# Designing a minibinder for a DUF86 domain-containing protein

The target is a DUF86 domain-containing protein, modelled with this sequence: MLPHETKKYFFDIAEACDLIAQFTAGKTFADYQNDPLLRSAVERQFEIAGEALCQAIRRDANVAELISNSSRIISFRNRLIHGYSTISDNVVWGVVETNLPQLTREVKALLEK

The starting minibinder has 73 residues: SNPEEEARDKDIDDQVKDIEDAASSLVSNGEITKEVLDEMISQLEKLKKEVKSPEIRKSIEKLLEKARKLRAQ

Computed backbone of the complex, before any changes:
Amino acid sequence: MLPHETKKYFFDIAEACDLIAQFTAGKTFADYQNDPLLRSAVERQFEIAGEALCQAIRRDANVAELISNSSRIISFRNRLIHGYSTISDNVVWGVVETNLPQLTREVKALLEK
Amino acid sequence: SNPEEEARDKDIDDQVKDIEDAASSLVSNGEITKEVLDEMISQLEKLKKEVKSPEIRKSIEKLLEKARKLRAQ
């Protein structure tokens, strides 16, 4: 059973991940590249998810071992918030396509325990 | 040896893994282009110049080799 406070952060992560999935449903990489509103929305939601993960780990360091690739997710979020130099659209899309589904599955599974 | 270099190397390693996963995904989906490969190669070359760890540099070189081969096709 997750502590109540950790569950709140995991709910925030799950909600952000679900929104990204909703925003990108049926879209291709070309669609993503050609839609600055979509890119901004996806990046913002990933920043929210990454921040929630940071807070969960700060409150309970064991979370870092419960979430696969937690270090990479946090590093990616840090790059999103720290620069005016943009992370390449292909990298953001790749993270969405490869890392996001796993993060979503793991967080939701932990919330149901 | 030096904590700041180790932290930078860790960040570089994370970036390299993100680029590799992105490349694999775009290849799988038939969405990889010469323009994307050129951008990835450029990113990897910059990271290679900054990295201090020989192990991480070697992984970057392997990924560069793969990207360049794919680019040439």
């Amino acid at each position: 059973m997750l502590p109540h406070e950790t569950k709140k952060y995991f709910f925030d992560i799950a909600e952000a991940c679900d929104l990204i999935a909703q925003f990108t449903a049926g879209k291709t990489f070309a669609d993503y590249q050609n839609d600055p509103l979509l890119r901004s929305a996806v990046e913002r939601q990933f920043e929210i998810a990454g921040e929630a993960l940071c807070q969960a780990i700060r409150r309970d360091a064991n979370v870092a071992e419960l979430i696969s690739n937690s270090s990479r997710i946090i590093s990616f979020r840090n790059r999103l918030i720290h620069g005016y130099s943009t992370i390449s659209d292909n990298v953001v899309w790749g993270v969405v396509e490869t890392n996001l589904p796993q993060l979503t599955r793991e967080v939701k599974a932990l919330l149901e325990k | 040896s030096n904590p700041e270099e180790e932290a930078r190397d860790k960040d570089i390693d994370d970036q390299v893994k993100d680029i590799e996963d992105a490349a694999s995904s775009l290849v799988s989906n038939g969405e990889i282009t010469k323009e994307v490969l050129d951008e990835m190669i450029s990113q990897l070359e910059k990271l290679k110049k900054e990295v201090k760890s020989p192990e991480i540099r070697k992984s970057i070189e392997k990924l560069l080799e793969k990207a360049r081969k794919l680019r040439a096709q």

Every structure and binding effect described here is a computational prediction, and none is a laboratory measurement.

## The first helix and its surroundings

What does p.Asp18Tyr, in the binder's first helix, do? It is predicted to weaken binding greatly. In the parent sequence, meaning the best design so far, Asp18 forms salt bridges with target Arg72 and Arg79 and rests against target Val95. With tyrosine there, the binder cannot be placed reliably on the target. A bulky neutral ring is probably a poor substitute for a compact negative charge between two arginines.

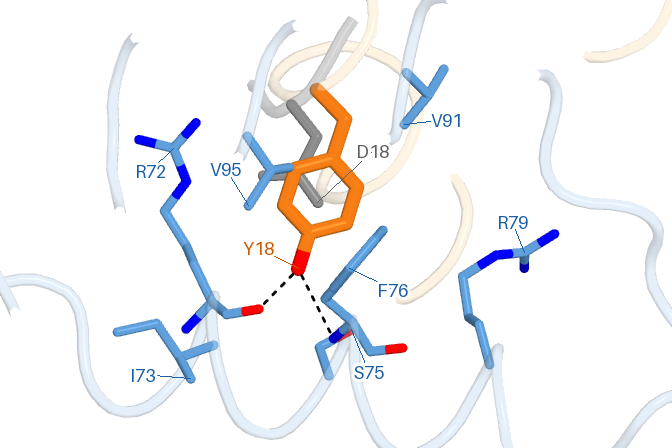
The p.Asp18Tyr site, with the old side chain in gray, the new one in orange and target residues, including Arg72, Arg79 and Val95, in blue. Throughout, dashed lines are the polar contacts of just the one model drawn; the text follows the consensus of the predictions, so the two can differ.

How does p.Leu26Glu fare, further along the same helix? The result is a large predicted loss. Binder Leu26 lies against target Phe29, a pairing of two nonpolar side chains, while the glutamate variant has no dependable bound arrangement. The likely cost is pulling a charge out of water and setting it against a greasy surface.

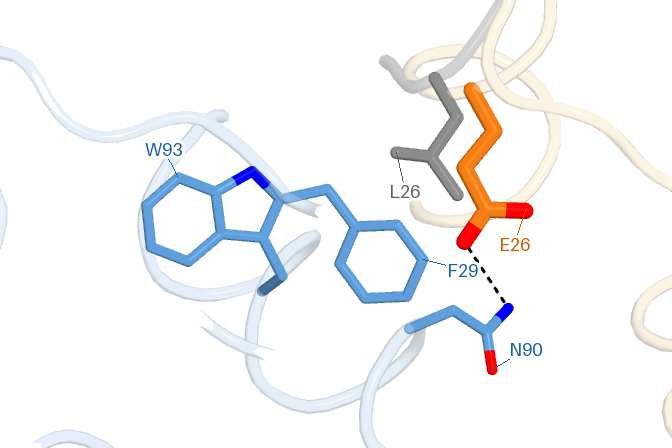
The p.Leu26Glu mutation beside target Phe29, Asn90 and Trp93.

What about p.Asp11Tyr, earlier in that helix? This variant is expected to be a much weaker binder. Its position on the target is uncertain, so the clue lies in the parent sequence, where Asp11 makes a salt bridge with target Arg79. Tyrosine can form hydrogen bonds, but it lacks the charge that this site appears to need.

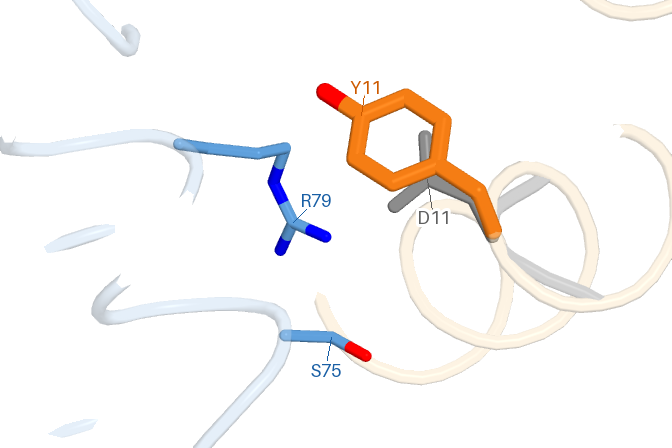
The p.Asp11Tyr variant overlaid on the parent's pose, with target Ser75 and Arg79.

Does p.Lys17Tyr, in the middle of the first helix, change anything? It brings a predicted loss. Both lysine and tyrosine lean against target Arg72, but contacts disappear elsewhere: binder Asp14 loses its hydrogen bond to target Ser75, and binder Glu39 and Met40 lose their hydrogen bond and packing, respectively, with target Asn90. The rigid ring may shift how the whole binder sits.

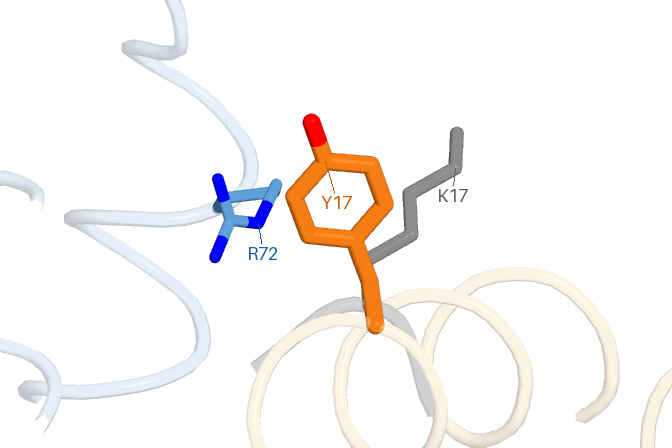
The p.Lys17Tyr mutation next to target Arg72.

What happens when p.Asp21Asn turns a first-helix acid into an amide? Predicted binding is essentially unchanged, and the parent sequence is kept. Binder Asp21 forms a salt bridge with target Arg72 and sits against Thr98, whereas asparagine only grazes those residues and target Asn99. This bridge seems dispensable, perhaps because binder Asp18 also pairs with Arg72.

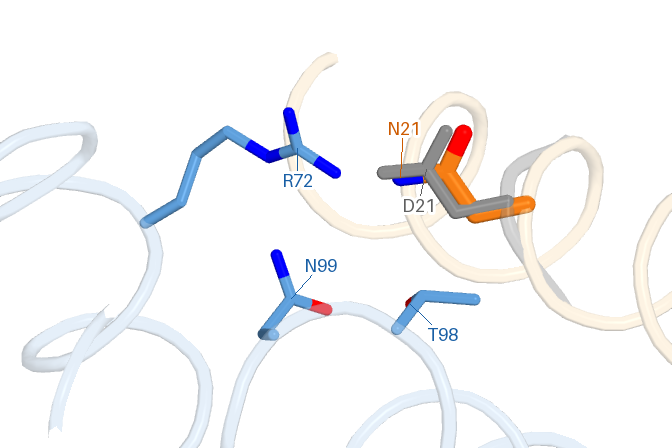
The p.Asp21Asn mutation with target Arg72, Thr98 and Asn99.

And p.Asp14His, two helical turns earlier? A large loss of binding is predicted. Binder Asp14 nestles against target Arg72 and Ser75 and hydrogen-bonds to the serine, while the histidine variant yields no trustworthy complex. A larger, mostly neutral ring plausibly disturbs both the fit and the attraction to this positively charged patch.

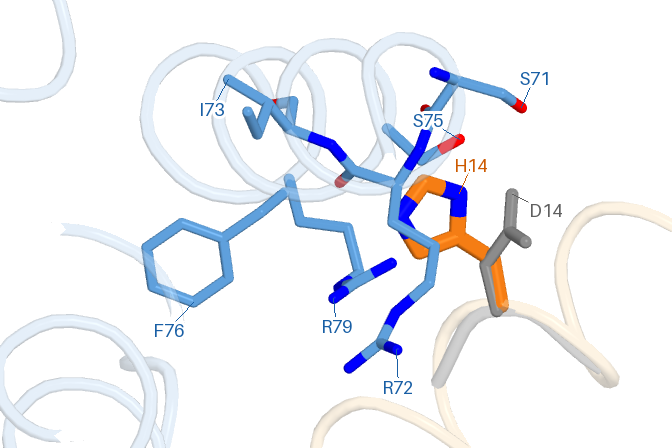
The p.Asp14His variant overlaid on the parent's pose, near target Ser71, Arg72, Ser75 and Arg79.

## Across both helices and the connecting loop

What comes of removing a second-helix side chain with p.Gln43Gly? Binding is predicted to stay about the same, so glutamine remains. Binder Gln43 hydrogen-bonds to target Ser88, and glycine makes no lasting contact at all. That bond apparently adds little, as is common for polar contacts that water can replace.

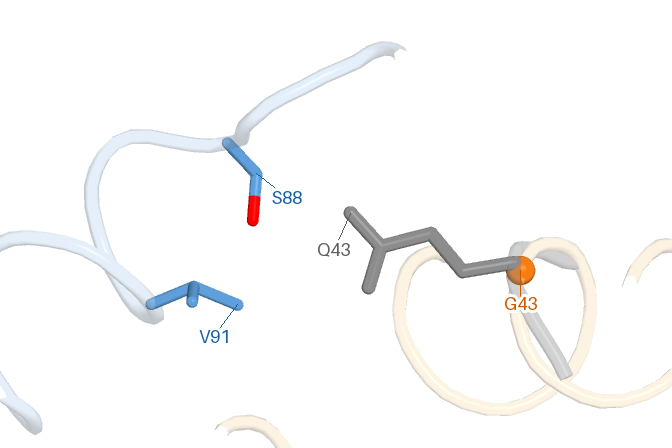
The p.Gln43Gly mutation near target Ser88 and Val91.

How does the loop between the helices respond to p.Glu31His? The mutation is predicted to weaken binding. Binder Glu31 lies against target Phe29 and hydrogen-bonds to its backbone, whereas histidine leaves the binding geometry unresolved. A carboxylate is a good acceptor for a backbone NH, and histidine may not offer the same reach or angle.

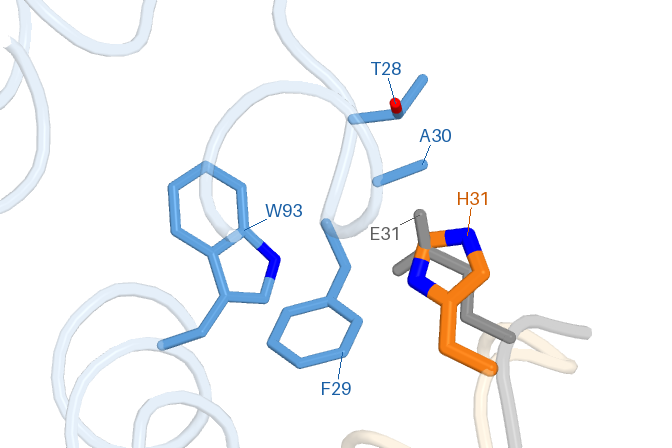
The p.Glu31His mutation with target Thr28, Phe29, Ala30 and Trp93.

What if p.Asp21Lys reverses a charge on the first helix? A weaker binder is expected. The salt bridge from binder Asp21 to target Arg72 can no longer form, and no convincing bound structure emerges. Since neutral asparagine is tolerated here, the missing bridge is unlikely to be the whole explanation. Repulsion from Arg72, or lysine's extra length, fits both results better.

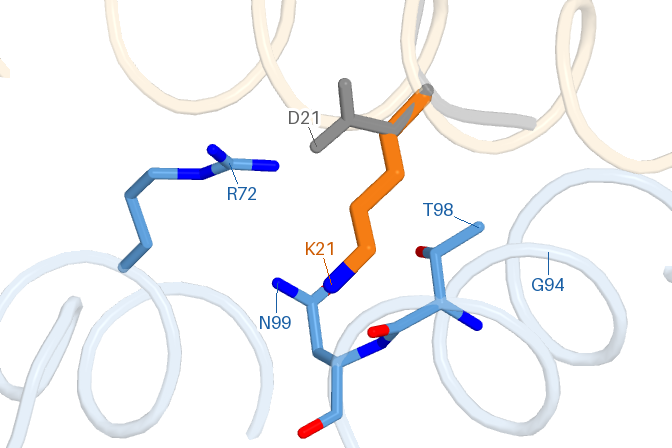
The p.Asp21Lys variant overlaid on the parent's pose, with target Arg72, Thr98 and Asn99.

What does shortening a second-helix acid with p.Glu39Asp do? It is predicted to strengthen binding greatly, and this variant becomes the parent sequence. Both acids hydrogen-bond to target Ser88 and Asn90, although aspartate gives up the packing against Ser88. Binder Glu31 also ends up near the like charge of target Glu97. These contacts do not explain the gain. One possibility is that a shorter side chain sacrifices less flexibility to make the same bonds.

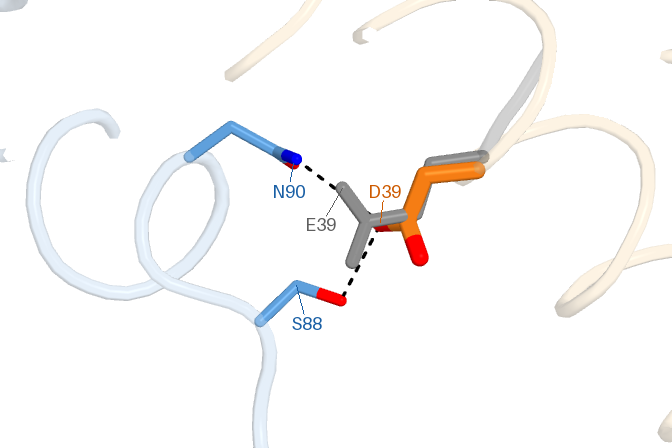
The p.Glu39Asp mutation beside target Ser88 and Asn90.

With Asp39 in place, what is the effect of p.Ser25Gly in the first helix? It gives a predicted loss. In the current parent sequence, Ser25 hydrogen-bonds to target Glu97, while glycine merely brushes target Glu97 and Thr98. Removing the hydroxyl removes that bond, and glycine's flexibility may also loosen the helix.

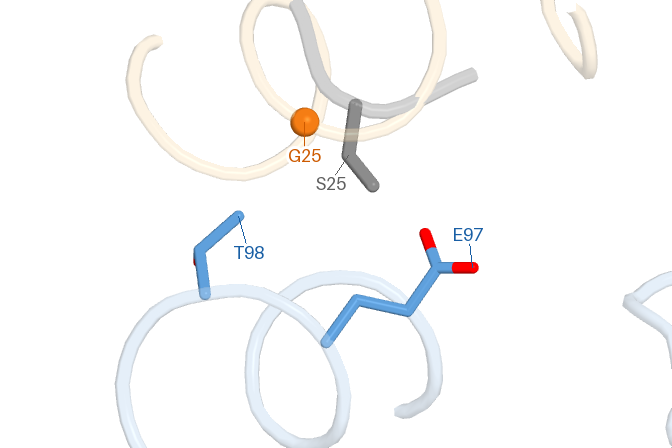
The p.Ser25Gly mutation near target Glu97 and Thr98.

## Around target Phe29 and Asn90

How does an aromatic ring fare late in the first helix, with p.Leu26Phe? This is a predicted gain, and Phe26 joins Asp39 in the parent sequence. Where leucine meets target Phe29, phenylalanine also reaches target Asn90 and Trp93. Elsewhere, binder Gln43 gains a hydrogen bond to Asn90, and binder Glu31 stops resting against Phe29. The broader ring probably fills this largely aromatic patch better, a preference for nonpolar contact that also fits the glutamate result.

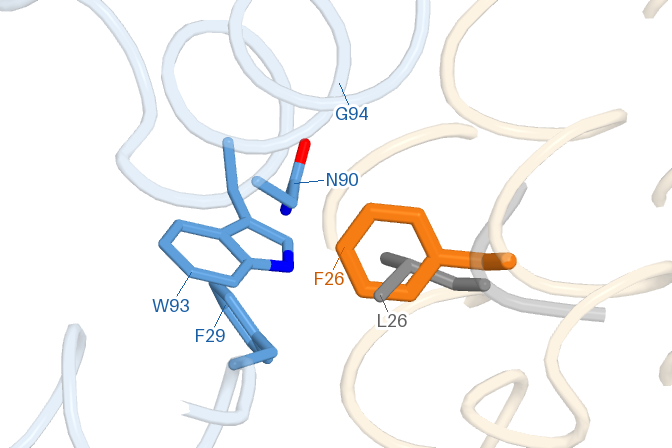
The p.Leu26Phe mutation among target Phe29, Asn90, Trp93 and Gly94.

What follows when p.Glu31Leu makes the loop position nonpolar? Predicted binding falls sharply. Leucine removes a negative charge near target Glu97, but it forfeits the hydrogen bond to the target's Phe29 backbone and hardly reaches that residue. Binder Val36 also loses its packing with Phe29, and binder Gln43 its bond to target Asn90. Together with the histidine result, this suggests that the backbone bond is worth more than the nearby repulsion costs.

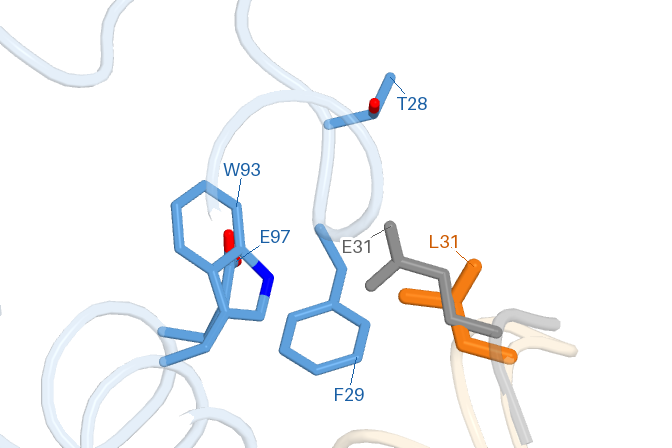
The p.Glu31Leu mutation with target Thr28, Phe29, Trp93 and Glu97.

Where does p.Met40Glu, on the second helix, leave the design? It is expected to be a far weaker binder. Binder Met40 presses against target Asn90, while glutamate finds no consistent partner. Methionine may provide a nonpolar support for this part of the interface, and another acid right beside binder Asp39 could add repulsion.

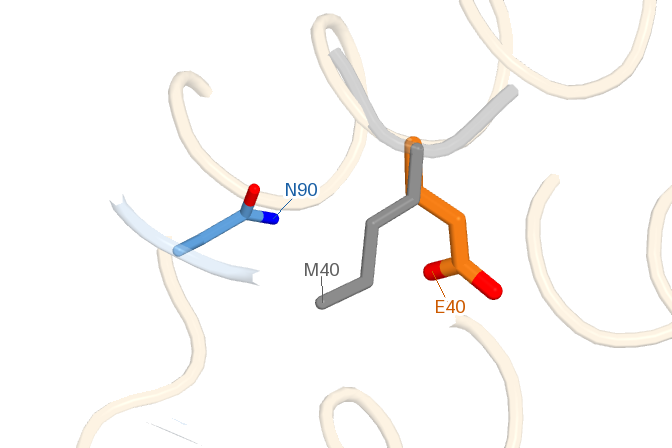
The p.Met40Glu mutation next to target Asn90.

## Around target Arg72 and Arg79

What does a flexible nonpolar side chain do on the first helix, with p.Asp18Met? It is predicted to weaken binding. Methionine settles against target Arg72, Phe76 and Val95, but the salt bridges to target Arg72 and Arg79 are gone. Binder Asp14 switches its hydrogen bond from target Ser75 to Ser71, binder Asp11 picks up Ser75, and binder Gln43 loses its bond to target Asn90. The new packing apparently cannot repay the lost charge pairing.

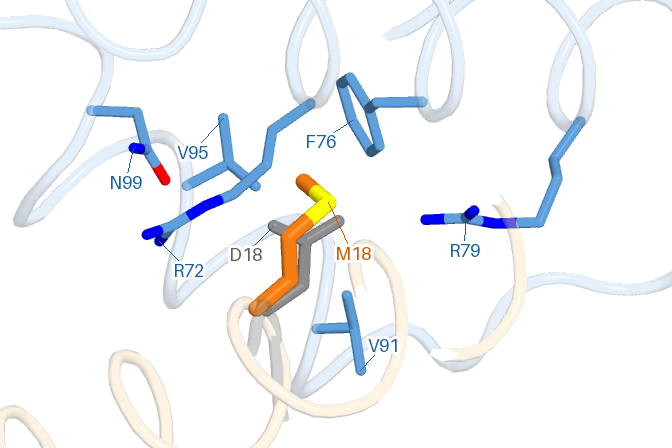
The p.Asp18Met mutation among target Arg72, Phe76, Arg79 and Val95.

How about p.Asp11His, two turns back? The predicted loss is large. Binder Asp11's salt bridge with target Arg79 gives way to a glancing contact with target Ser75, and binder Asp14 loses its hydrogen bond to that serine. Histidine and tyrosine both point to a need for negative charge here, although their bulk could also contribute.

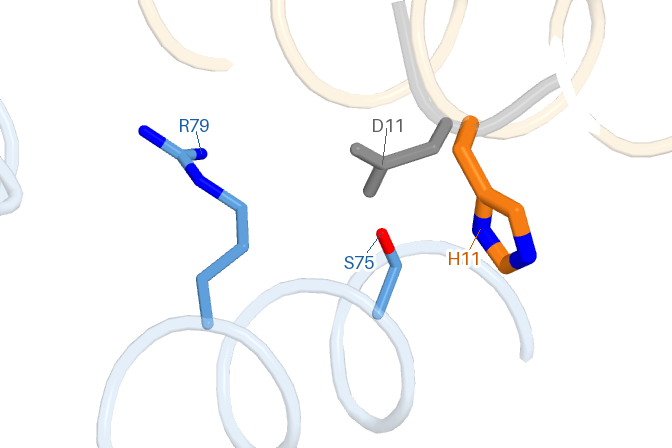
The p.Asp11His mutation beside target Ser75 and Arg79.

What happens with a neutral polar side chain in the middle of that helix, p.Asp18Gln? The variant is expected to be a weaker binder. Glutamine hydrogen-bonds to target Arg79 and the backbone of target Arg72 in place of the salt bridges. Again, binder Asp14 trades target Ser75 for Ser71, while binder Asp11 bonds to Ser75. Tyrosine, methionine and glutamine all lack aspartate's charge, which makes that the likeliest common cause.

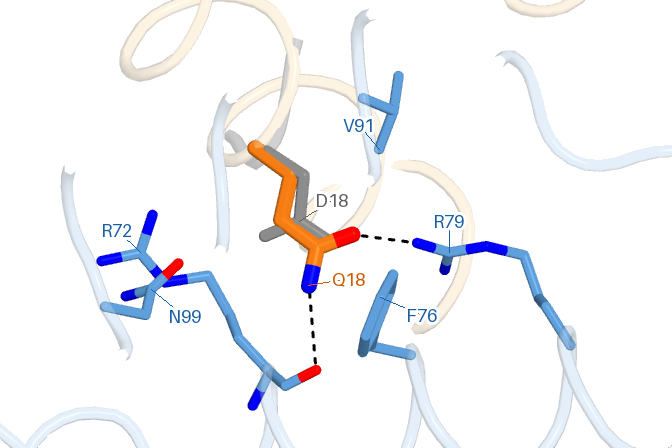
The p.Asp18Gln mutation with target Arg72, Phe76 and Arg79.

## What this target wants from a binder

The best design overall carries p.Leu26Phe/p.Glu39Asp and is predicted to bind much more strongly than the starting minibinder, with a confidently modelled interface.

Its sequence is: SNPEEEARDKDIDDQVKDIEDAASSFVSNGEITKEVLDDMISQLEKLKKEVKSPEIRKSIEKLLEKARKLRAQ

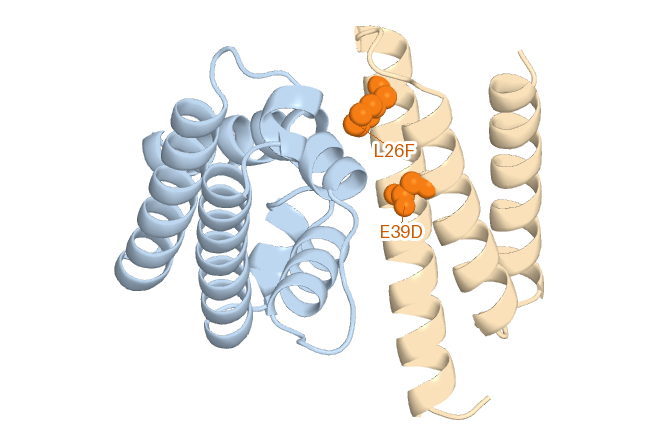
The final complex, with the target in pale blue, the binder in pale orange and the side chains changed by p.Leu26Phe/p.Glu39Asp as orange spheres.

The predictions favor a stripe of aspartates at binder positions 11, 14 and 18, facing target Arg72, Ser75 and Arg79. Rings at any of these positions bring large predicted losses, and neither nonpolar packing nor neutral hydrogen bonds make up for the charge at 18. Nearby, binder position 17 does better with lysine than tyrosine, and position 21 accepts a neutral amide but disfavors lysine.

Around target Phe29, Asn90 and Trp93, the predictions favor phenylalanine at binder position 26 and methionine at 40, with glutamate best avoided at both. Polar contacts frame that patch: a short acid at binder position 39 for target Ser88 and Asn90, a serine at 25 for target Glu97, and a glutamate at 31 for the target's Phe29 backbone. Binder Gln43 appears dispensable in the starting design, though it is untested alongside the two retained mutations.